# Side-chain swaps in a minibinder against a Planctomycetia RNA polymerase sigma factor

The target was an RNA polymerase sigma factor from Planctomycetia, possibly a single domain of it.

Target sequence: MPHLDAAKLQQLIDAHGPALTLYARQWCSHPDDAVQEAWIELVRQDPVPNSVVAWLHTAVRRRAMNLSRAEQRRRDHHRRAAAERPDWFVAEPVGDDEVDFQQLLQSLPLLDREIIVARVWGELSFAEIAALVERPLSSVHRHYQNSLELLEQLMRRTIDAPLSSESCHE

Starting binder sequence: SSEESREELAELYESFREYLRENMGLEDVPDRDIFSMFLKLIIPLRGKRGGMTEEEVREEVRREVRKWLRRR

The two are predicted to dock like this:
């Protein structure tokens, strides 16, 4: 299609909106603004980008980074004792399911979270992810495999050998 | 209760892994790849849990396994 009509836009939103929101959430507490602005920017493109989903992740990344910086400036202004604890909890009225696996992802550095989310839910190719995060393809592939293995091991340790041996001291 | 939620998620993963190995012929697939399919399904499995029949869940799992096999 030479341009994006309303029906096609709705199909893209239904298919990719949740994954884009999860991706933006790796950067900031209120991902909806970044995702909404990326959709608005897509509608303005002439011609429509060849790799729409990859283009959207790039647009979301840029906007979510800006929101993250704004959030950090507010936190630094108000932080003394309450940094990172009550503020993010109040700002996150998402479903329980999303909270569960977002907490799982928090065990990874940001780069690794981006790669996992873009690959698993965004369904980007490794080449597209390499362009997105500005890293060599081999590095992206290595981060992906190592991160999946770590997350799987953490999931299994929760069942087999509870980390609660540390919590006996807490 | 996020610790309880993580335990429930871990139990769901183990059930998913057993199901795939017993019913989908994925005995030779590494655990990390089974886990990637679990992650992909986590939102539908948790978000549709109260509104989906068991057969609807199984069909969603089959769809994602077929997608993974085509893409690997």
């Amino acid at each position: 299609m030479p341009h994006l009509d309303a029906a096609k836009l709705q199909q893209l939103i239904d298919a990719h909106g949740p994954a884009l929101t999860l991706y933006a959430r790796q950067w900031c507490s209120h991902p909806d603004d970044a995702v909404q602005e990326a959709w608005i920017e897509l509608v303005r493109q002439d011609p429509v980008p060849n790799s729409v989903v990859a283009w959207l992740h790039t647009a979301v990344r840029r906007r979510a980074m800006n929101l993250s910086r704004a959030e950090q400036r507010r936190r630094d202004h108000h932080r003394r004792a309450a940094a990172e604890r009550p503020d993010w909890f109040v700002a996150e009225p998402v479903g329980d399911d999303e909270v569960d696996f977002q907490q799982l992802l928090q065990s990874l550095p940001l780069l690794d979270r981006e790669i996992i989310v873009a690959r698993v839910w965004g369904e980007l190719s490794f080449a597209e992810i390499a362009a997105l995060v500005e890293r060599p393809l081999s590095s992206v592939h290595r981060h992906y495999q190592n991160s999946l293995e770590l997350l799987e091991q953490l999931m299994r340790r929760t069942i087999d050998a509870p980390l609660s041996s540390e919590s006996c001291h807490e | 209760s996020s610790e309880e939620s993580r335990e429930e998620l871990a139990e769901l993963y183990e059930s998913f892994r057993e199901y795939l190995r017993e019913n989908m012929g994925l005995e030779d697939v590494p655990d990390r790849d089974i886990f990637s399919m679990f992650l992909k399904l986590i939102i539908p499995l948790r978000g549709k849990r109260g509104g989906m029949t068991e057969e609807e869940v199984r069909e969603e799992v089959r769809r994602e396994v077929r997608k993974w096999l085509r893409r690997r």

All structures were computed, as was every verdict on whether a swap strengthened or weakened binding; nothing was measured.

## Phe35Arg, Ser36Glu and Arg46His

With Phe35Arg, Ser36Glu and Arg46His, predicted affinity was far lower than for the starting design. No reliable binding pose emerged. Binder Phe35 had rested against target Leu151, Glu152 and Met155, and Ser36 against target Leu148, so two charges probably met a largely nonpolar surface. The third swap removed the arginine that had formed salt bridges with target Asp97 and Asp100.

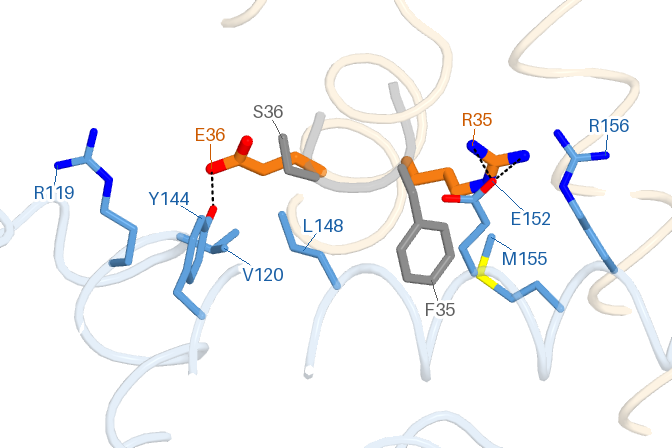
Phe35Arg and Ser36Glu near target Leu148, Glu152 and Met155, with old side chains gray, new ones orange and target residues blue. In every panel, a dashed line is a polar contact in that particular model; the text follows the consensus of the predictions, so the two can differ.

## Tyr13Gln, Ile43Ala and Arg46Lys

The variant carrying Tyr13Gln, Ile43Ala and Arg46Lys scored far below the starting design and could not be placed confidently on the target. In the binder's first helix, Tyr13 had hydrogen-bonded to target Glu152 and covered Met155, while the loop residue Ile43 had touched target Phe101. Lysine preserved the charge at position 46, leaving lost hydrophobic surface as a plausible cause.

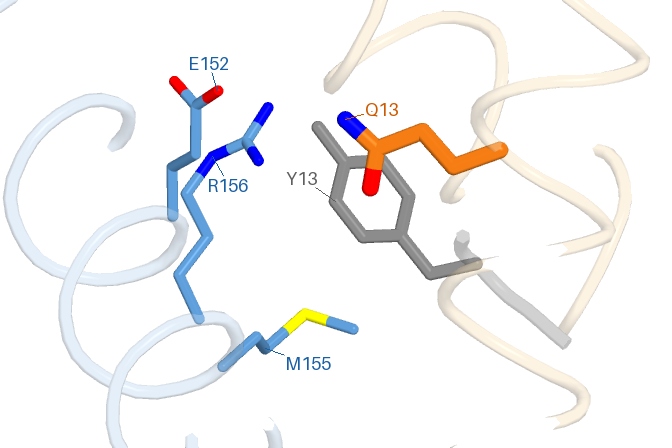
Tyr13Gln beside target Glu152, Met155 and Arg156.

## Leu39Tyr and Ile43Lys

Leu39Tyr with Ile43Lys gave a much poorer predicted binder, again without a dependable pose. Binder Leu39 and Ile43 had lain against target Trp121 and Phe101, respectively. A bulky phenol and a charged amine may have fitted poorly among these aromatic rings. The starting design remained the running best.

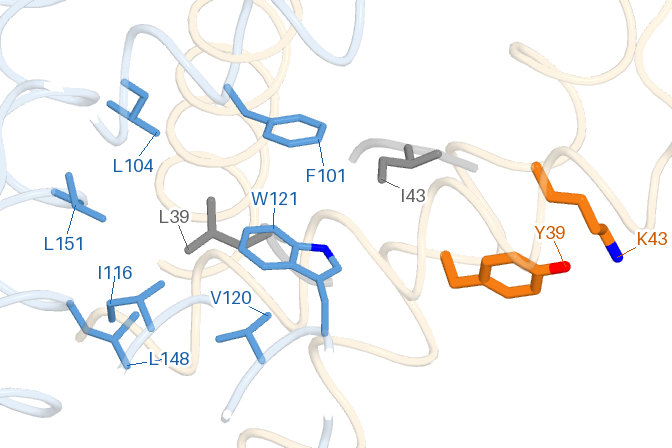
Leu39Tyr and Ile43Lys near target Phe101 and Trp121, with the variant laid onto the earlier design's pose.

## Glu4Leu, Ala10Val and Arg32Tyr

Predicted affinity was higher with Glu4Leu, Ala10Val and Arg32Tyr, and this variant became the running best. In the binder's second helix, Arg32 had contacted target Gln145, Leu148 and Glu149. Tyrosine instead met His141, Tyr144, Gln145 and Leu148, a surface plausibly suited to a ring. Binder Val10 leaned on target Arg156, whereas alanine had touched Met155, Thr158 and Ile159. Binder position 4, previously without a steady contact, now grazed target Glu98.

The pose also shifted. Binder Arg6 gained a hydrogen bond to the backbone of target Met155, and Leu9 reached target Val99 and Phe101. Binder Asp31 left the like-charged target Glu152, although Tyr13 lost its hydrogen bond to that residue. No single swap could be credited.

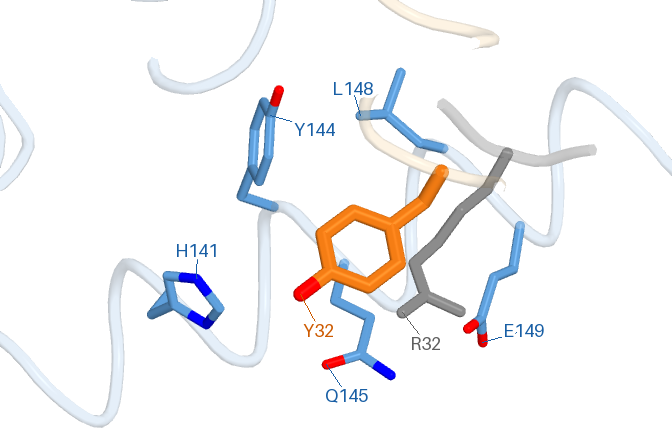
Arg32Tyr among target His141, Tyr144, Gln145 and Leu148.

## Arg6Glu, Tyr32Arg and Arg46Ala

Combining Arg6Glu, Tyr32Arg and Arg46Ala proved inferior by the score to the running best. The binder adopted a different pose, in which none of these positions held a steady contact. Binder Arg6 had lain against target Val99 and Arg157 and hydrogen-bonded to the backbones of Asp97, Leu154 and Met155. Glutamate cannot donate hydrogen bonds to backbone carbonyls as arginine can. The Tyr32 contacts vanished too, while Arg46 had already been disengaged.

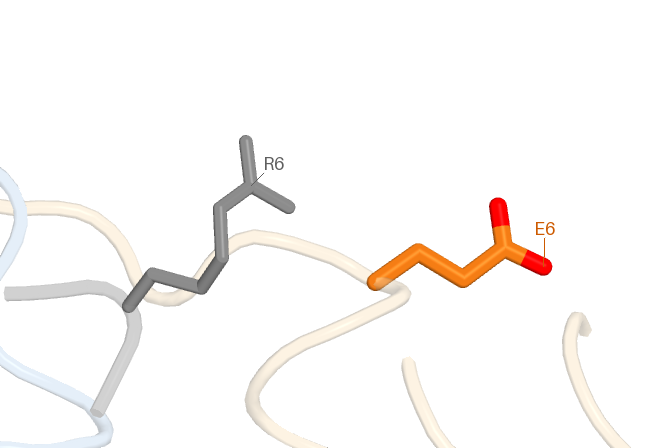
Arg6Glu, with the old binder laid onto the new pose and no target residue close enough to be drawn.

## Arg6Asn, Tyr13His and Arg17Ile

The binder with Arg6Asn, Tyr13His and Arg17Ile was predicted to bind far more weakly than the running best. Its Asn6 traded the arginine's network for a hydrogen bond to target Thr158. Binder His13 stayed against target Glu152 and Met155 and hydrogen-bonded to Arg156, while Ile17 removed a positive charge near that arginine. Those two changes looked benign, pointing tentatively to position 6.

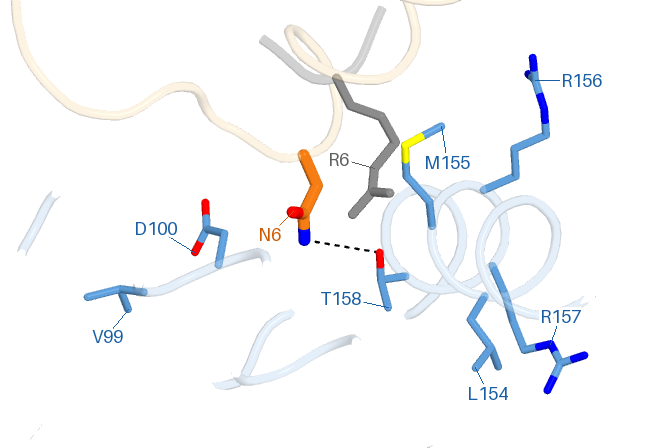
Arg6Asn near target Leu154, Met155 and Thr158.

## Lys40Arg and Arg72Leu

Lys40Arg plus Arg72Leu scored below the running best. Binder Arg40 kept the lysine's salt bridge to target Glu123 and hydrogen-bonded to the backbone of Val120, whose surface lysine had touched. At the binder's C-terminus, leucine lost a glancing contact with target Arg119. These local changes did not clearly explain the decline, though elsewhere binder Arg6 lost its bond to target Met155.

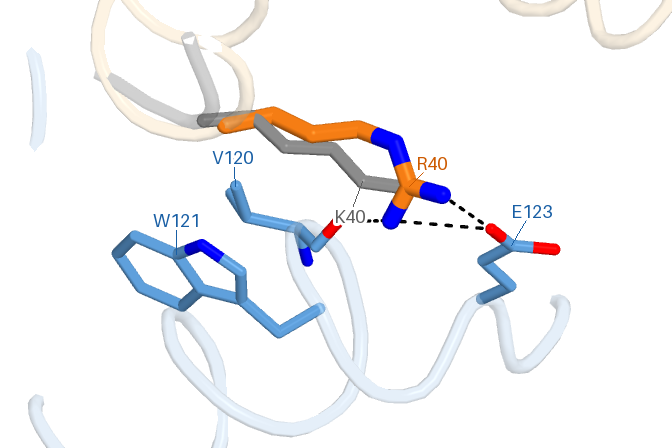
Lys40Arg beside target Val120, Trp121 and Glu123.

## Arg6Gln, Phe35Met and Leu45Met

Predicted affinity was lower than the running best's after Arg6Gln, Phe35Met and Leu45Met. Binder Met35 retained the phenylalanine's nonpolar contacts, but Gln6 only brushed target Thr158 and Ile159. In the binder's loop, Met45 gave up the leucine's hold on target Pro18 and Trp121. The losses at positions 6 and 45 seemed the likelier causes.

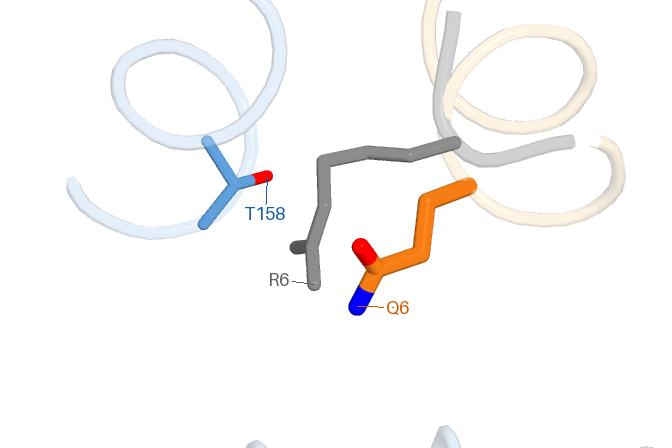
Arg6Gln near target Thr158, with the old binder laid onto the new pose.

## Arg46Gln and Trp68Tyr

Arg46Gln with Trp68Tyr yielded a better predicted binder, which replaced the running best. Binder Gln46 settled against target Pro18, where arginine had made no steady contact. In the third helix, Tyr68 lost the tryptophan's faint contact with target Arg119. A shorter, neutral side chain may have sat more easily beside the proline, but the swaps were not separated, and the contacts explained the gain only partly.

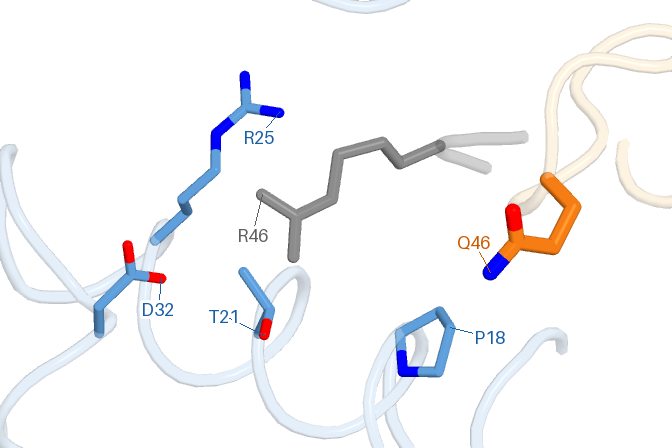
Arg46Gln near target Pro18, Thr21 and Arg25.

## Leu9Val, Phe35Arg and Ile43His

Against the new running best, the variant with Leu9Val, Phe35Arg and Ile43His scored far lower. Binder Val9 no longer reached target Phe101, whereas His43 kept the isoleucine's contacts with Phe101 and Trp121. Binder Arg35 formed a salt bridge with target Glu152 but abandoned Leu151 and Met155. The ion pair apparently could not compensate for the lost hydrophobic contacts.

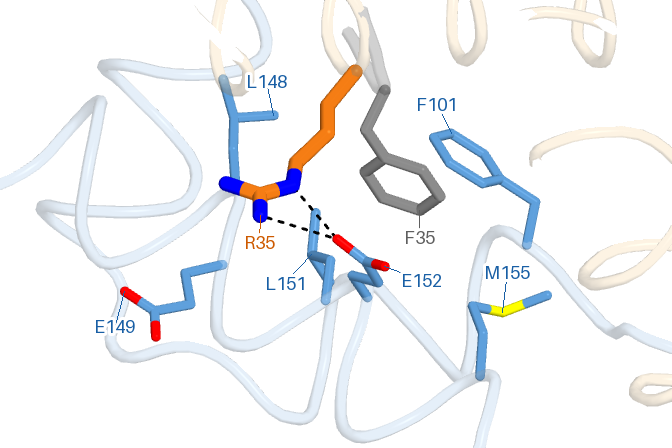
Phe35Arg among target Leu151, Glu152 and Met155.

## Arg6Lys, Lys40Arg and Ile43Leu

Though chemically conservative, Arg6Lys, Lys40Arg and Ile43Leu made a far poorer predicted binder than the running best. Binder Lys6 touched only target Thr158, suggesting that positive charge could not replace arginine's hydrogen-bonding geometry. Binder Arg40 kept the salt bridge to target Glu123. Leu43 still met target Trp121 but lost both the backbone hydrogen bond to it and the contact with Phe101. Nearby, binder Leu45 left target Pro18 and Ala19.

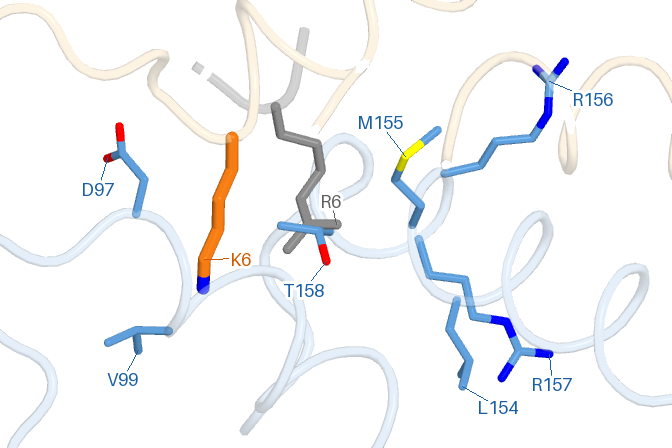
Arg6Lys near target Asp97, Met155 and Thr158.

## Val10Ala and Tyr32Ser

Val10Ala together with Tyr32Ser was markedly inferior by the score to the running best. Binder Ala10 contacted target Met155 and Ile159 in place of Arg156. Ser32 lost target Tyr144 and barely reached Gln145 and Leu148, and binder Ser36 lost its hydrogen bond to Tyr144. The smaller side chains probably left this target helix less well covered.

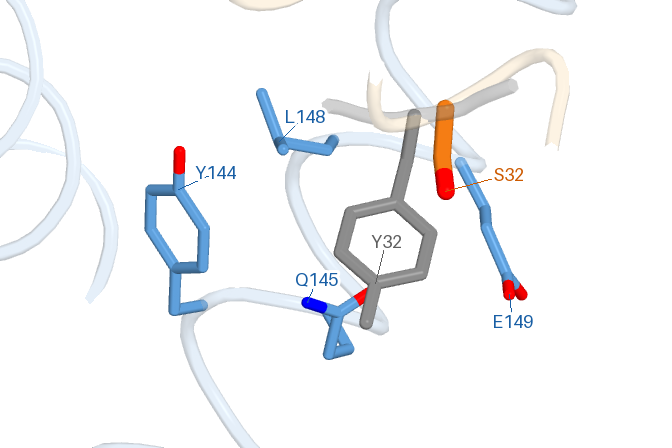
Tyr32Ser beside target Tyr144, Gln145 and Leu148.

## Glu3Ala, Glu14Ser and Tyr32Asn

With Glu3Ala, Glu14Ser and Tyr32Asn, the binder was predicted to bind more weakly than the running best. Its Ala3 touched target Glu98 without the former charge repulsion, but Ser14 forfeited a salt bridge to target Arg156. Binder Asn32 hydrogen-bonded to target Gln145 and kept Leu148 while losing Tyr144. The new polar bonds seemingly did not offset the missing ring and ion pair.

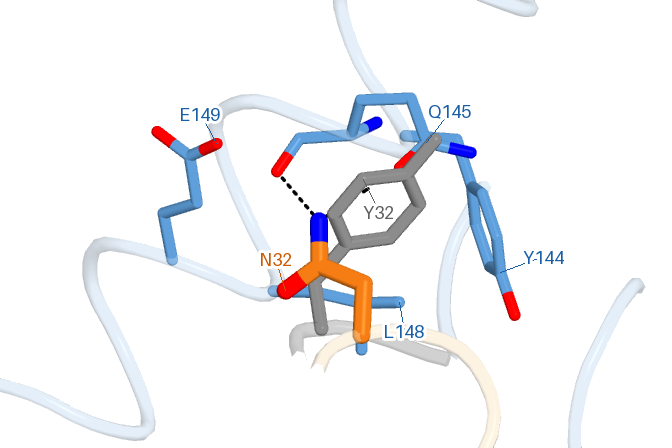
Tyr32Asn beside target Tyr144, Gln145 and Leu148.

## Phe35Arg and Ile43His

Phe35Arg and Ile43His scored far below the running best, and no trustworthy pose was found. This pair was therefore damaging even without Leu9Val. The likely cause was polar side chains replacing hydrophobic ones against target Leu151 and Met155, and against Phe101 and Trp121.

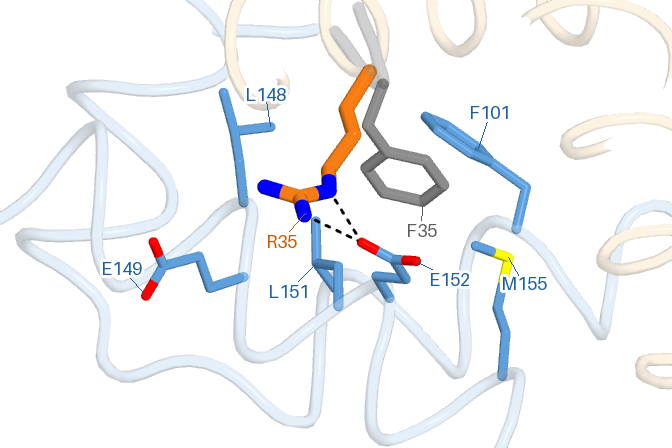
Phe35Arg near target Leu148, Leu151 and Met155.

## Tyr32His, Phe35His and Leu45Arg

Predicted affinity fell far below that of the running best with Tyr32His, Phe35His and Leu45Arg, and the binder's placement was uncertain. Histidine kept a ring at binder positions 32 and 35, but a smaller, more polar one. Arginine brought charge where binder Leu45 had nestled among target Pro18, Ala19, Leu22 and Trp121. Any of these could have disrupted the hydrophobic interface.

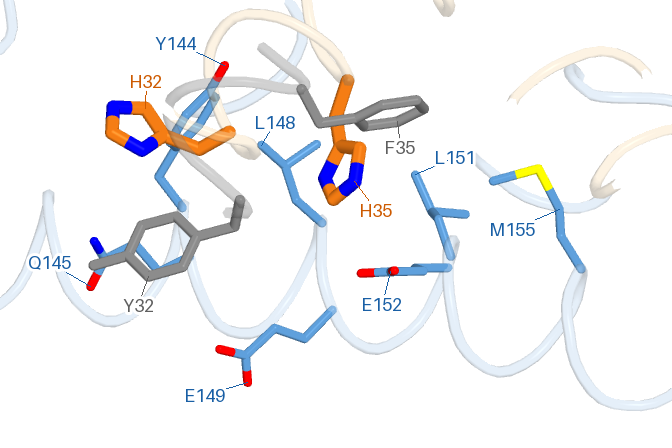
Phe35His and Tyr32His along target Tyr144, Leu148, Leu151 and Met155.

## The best design and what the target favors

The best design carried Glu4Leu, Ala10Val, Arg32Tyr, Arg46Gln and Trp68Tyr. It scored far above the starting design, and its interface was predicted with confidence.

Final binder sequence: SSELSREELVELYESFREYLRENMGLEDVPDYDIFSMFLKLIIPLQGKRGGMTEEEVREEVRREVRKYLRRR

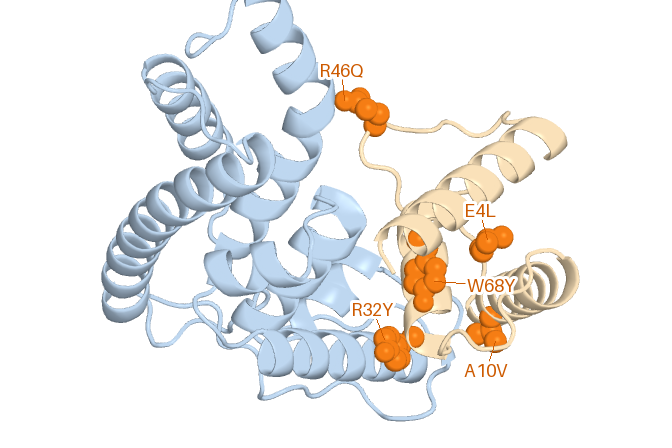
The whole final complex, with the target pale blue, the binder pale orange and side chains that differ from the start as orange spheres.

Because swaps came in groups, preferences at individual positions remain inferences. The predictions favor large hydrophobic or aromatic side chains along the target helix from Tyr144 to Arg156: binder Tyr32, Phe35 and Tyr13, supported by Val10. They also favor aliphatic binder residues, Leu9, Leu39 and Ile43 against target Phe101, with the latter two and Leu45 around Trp121.

Among polar binder residues, the predictions favor Arg6 for bonding to the target backbone at Leu154 and Met155; every variant that replaced it scored lower. They also support keeping Glu14 opposite target Arg156, Lys40 opposite Glu123, and a neutral Gln46 beside Pro18. They disfavor charges at binder positions 35, 43 and 45, smaller polar residues at 32, and trading hydrophobic coverage for an extra salt bridge or hydrogen bond.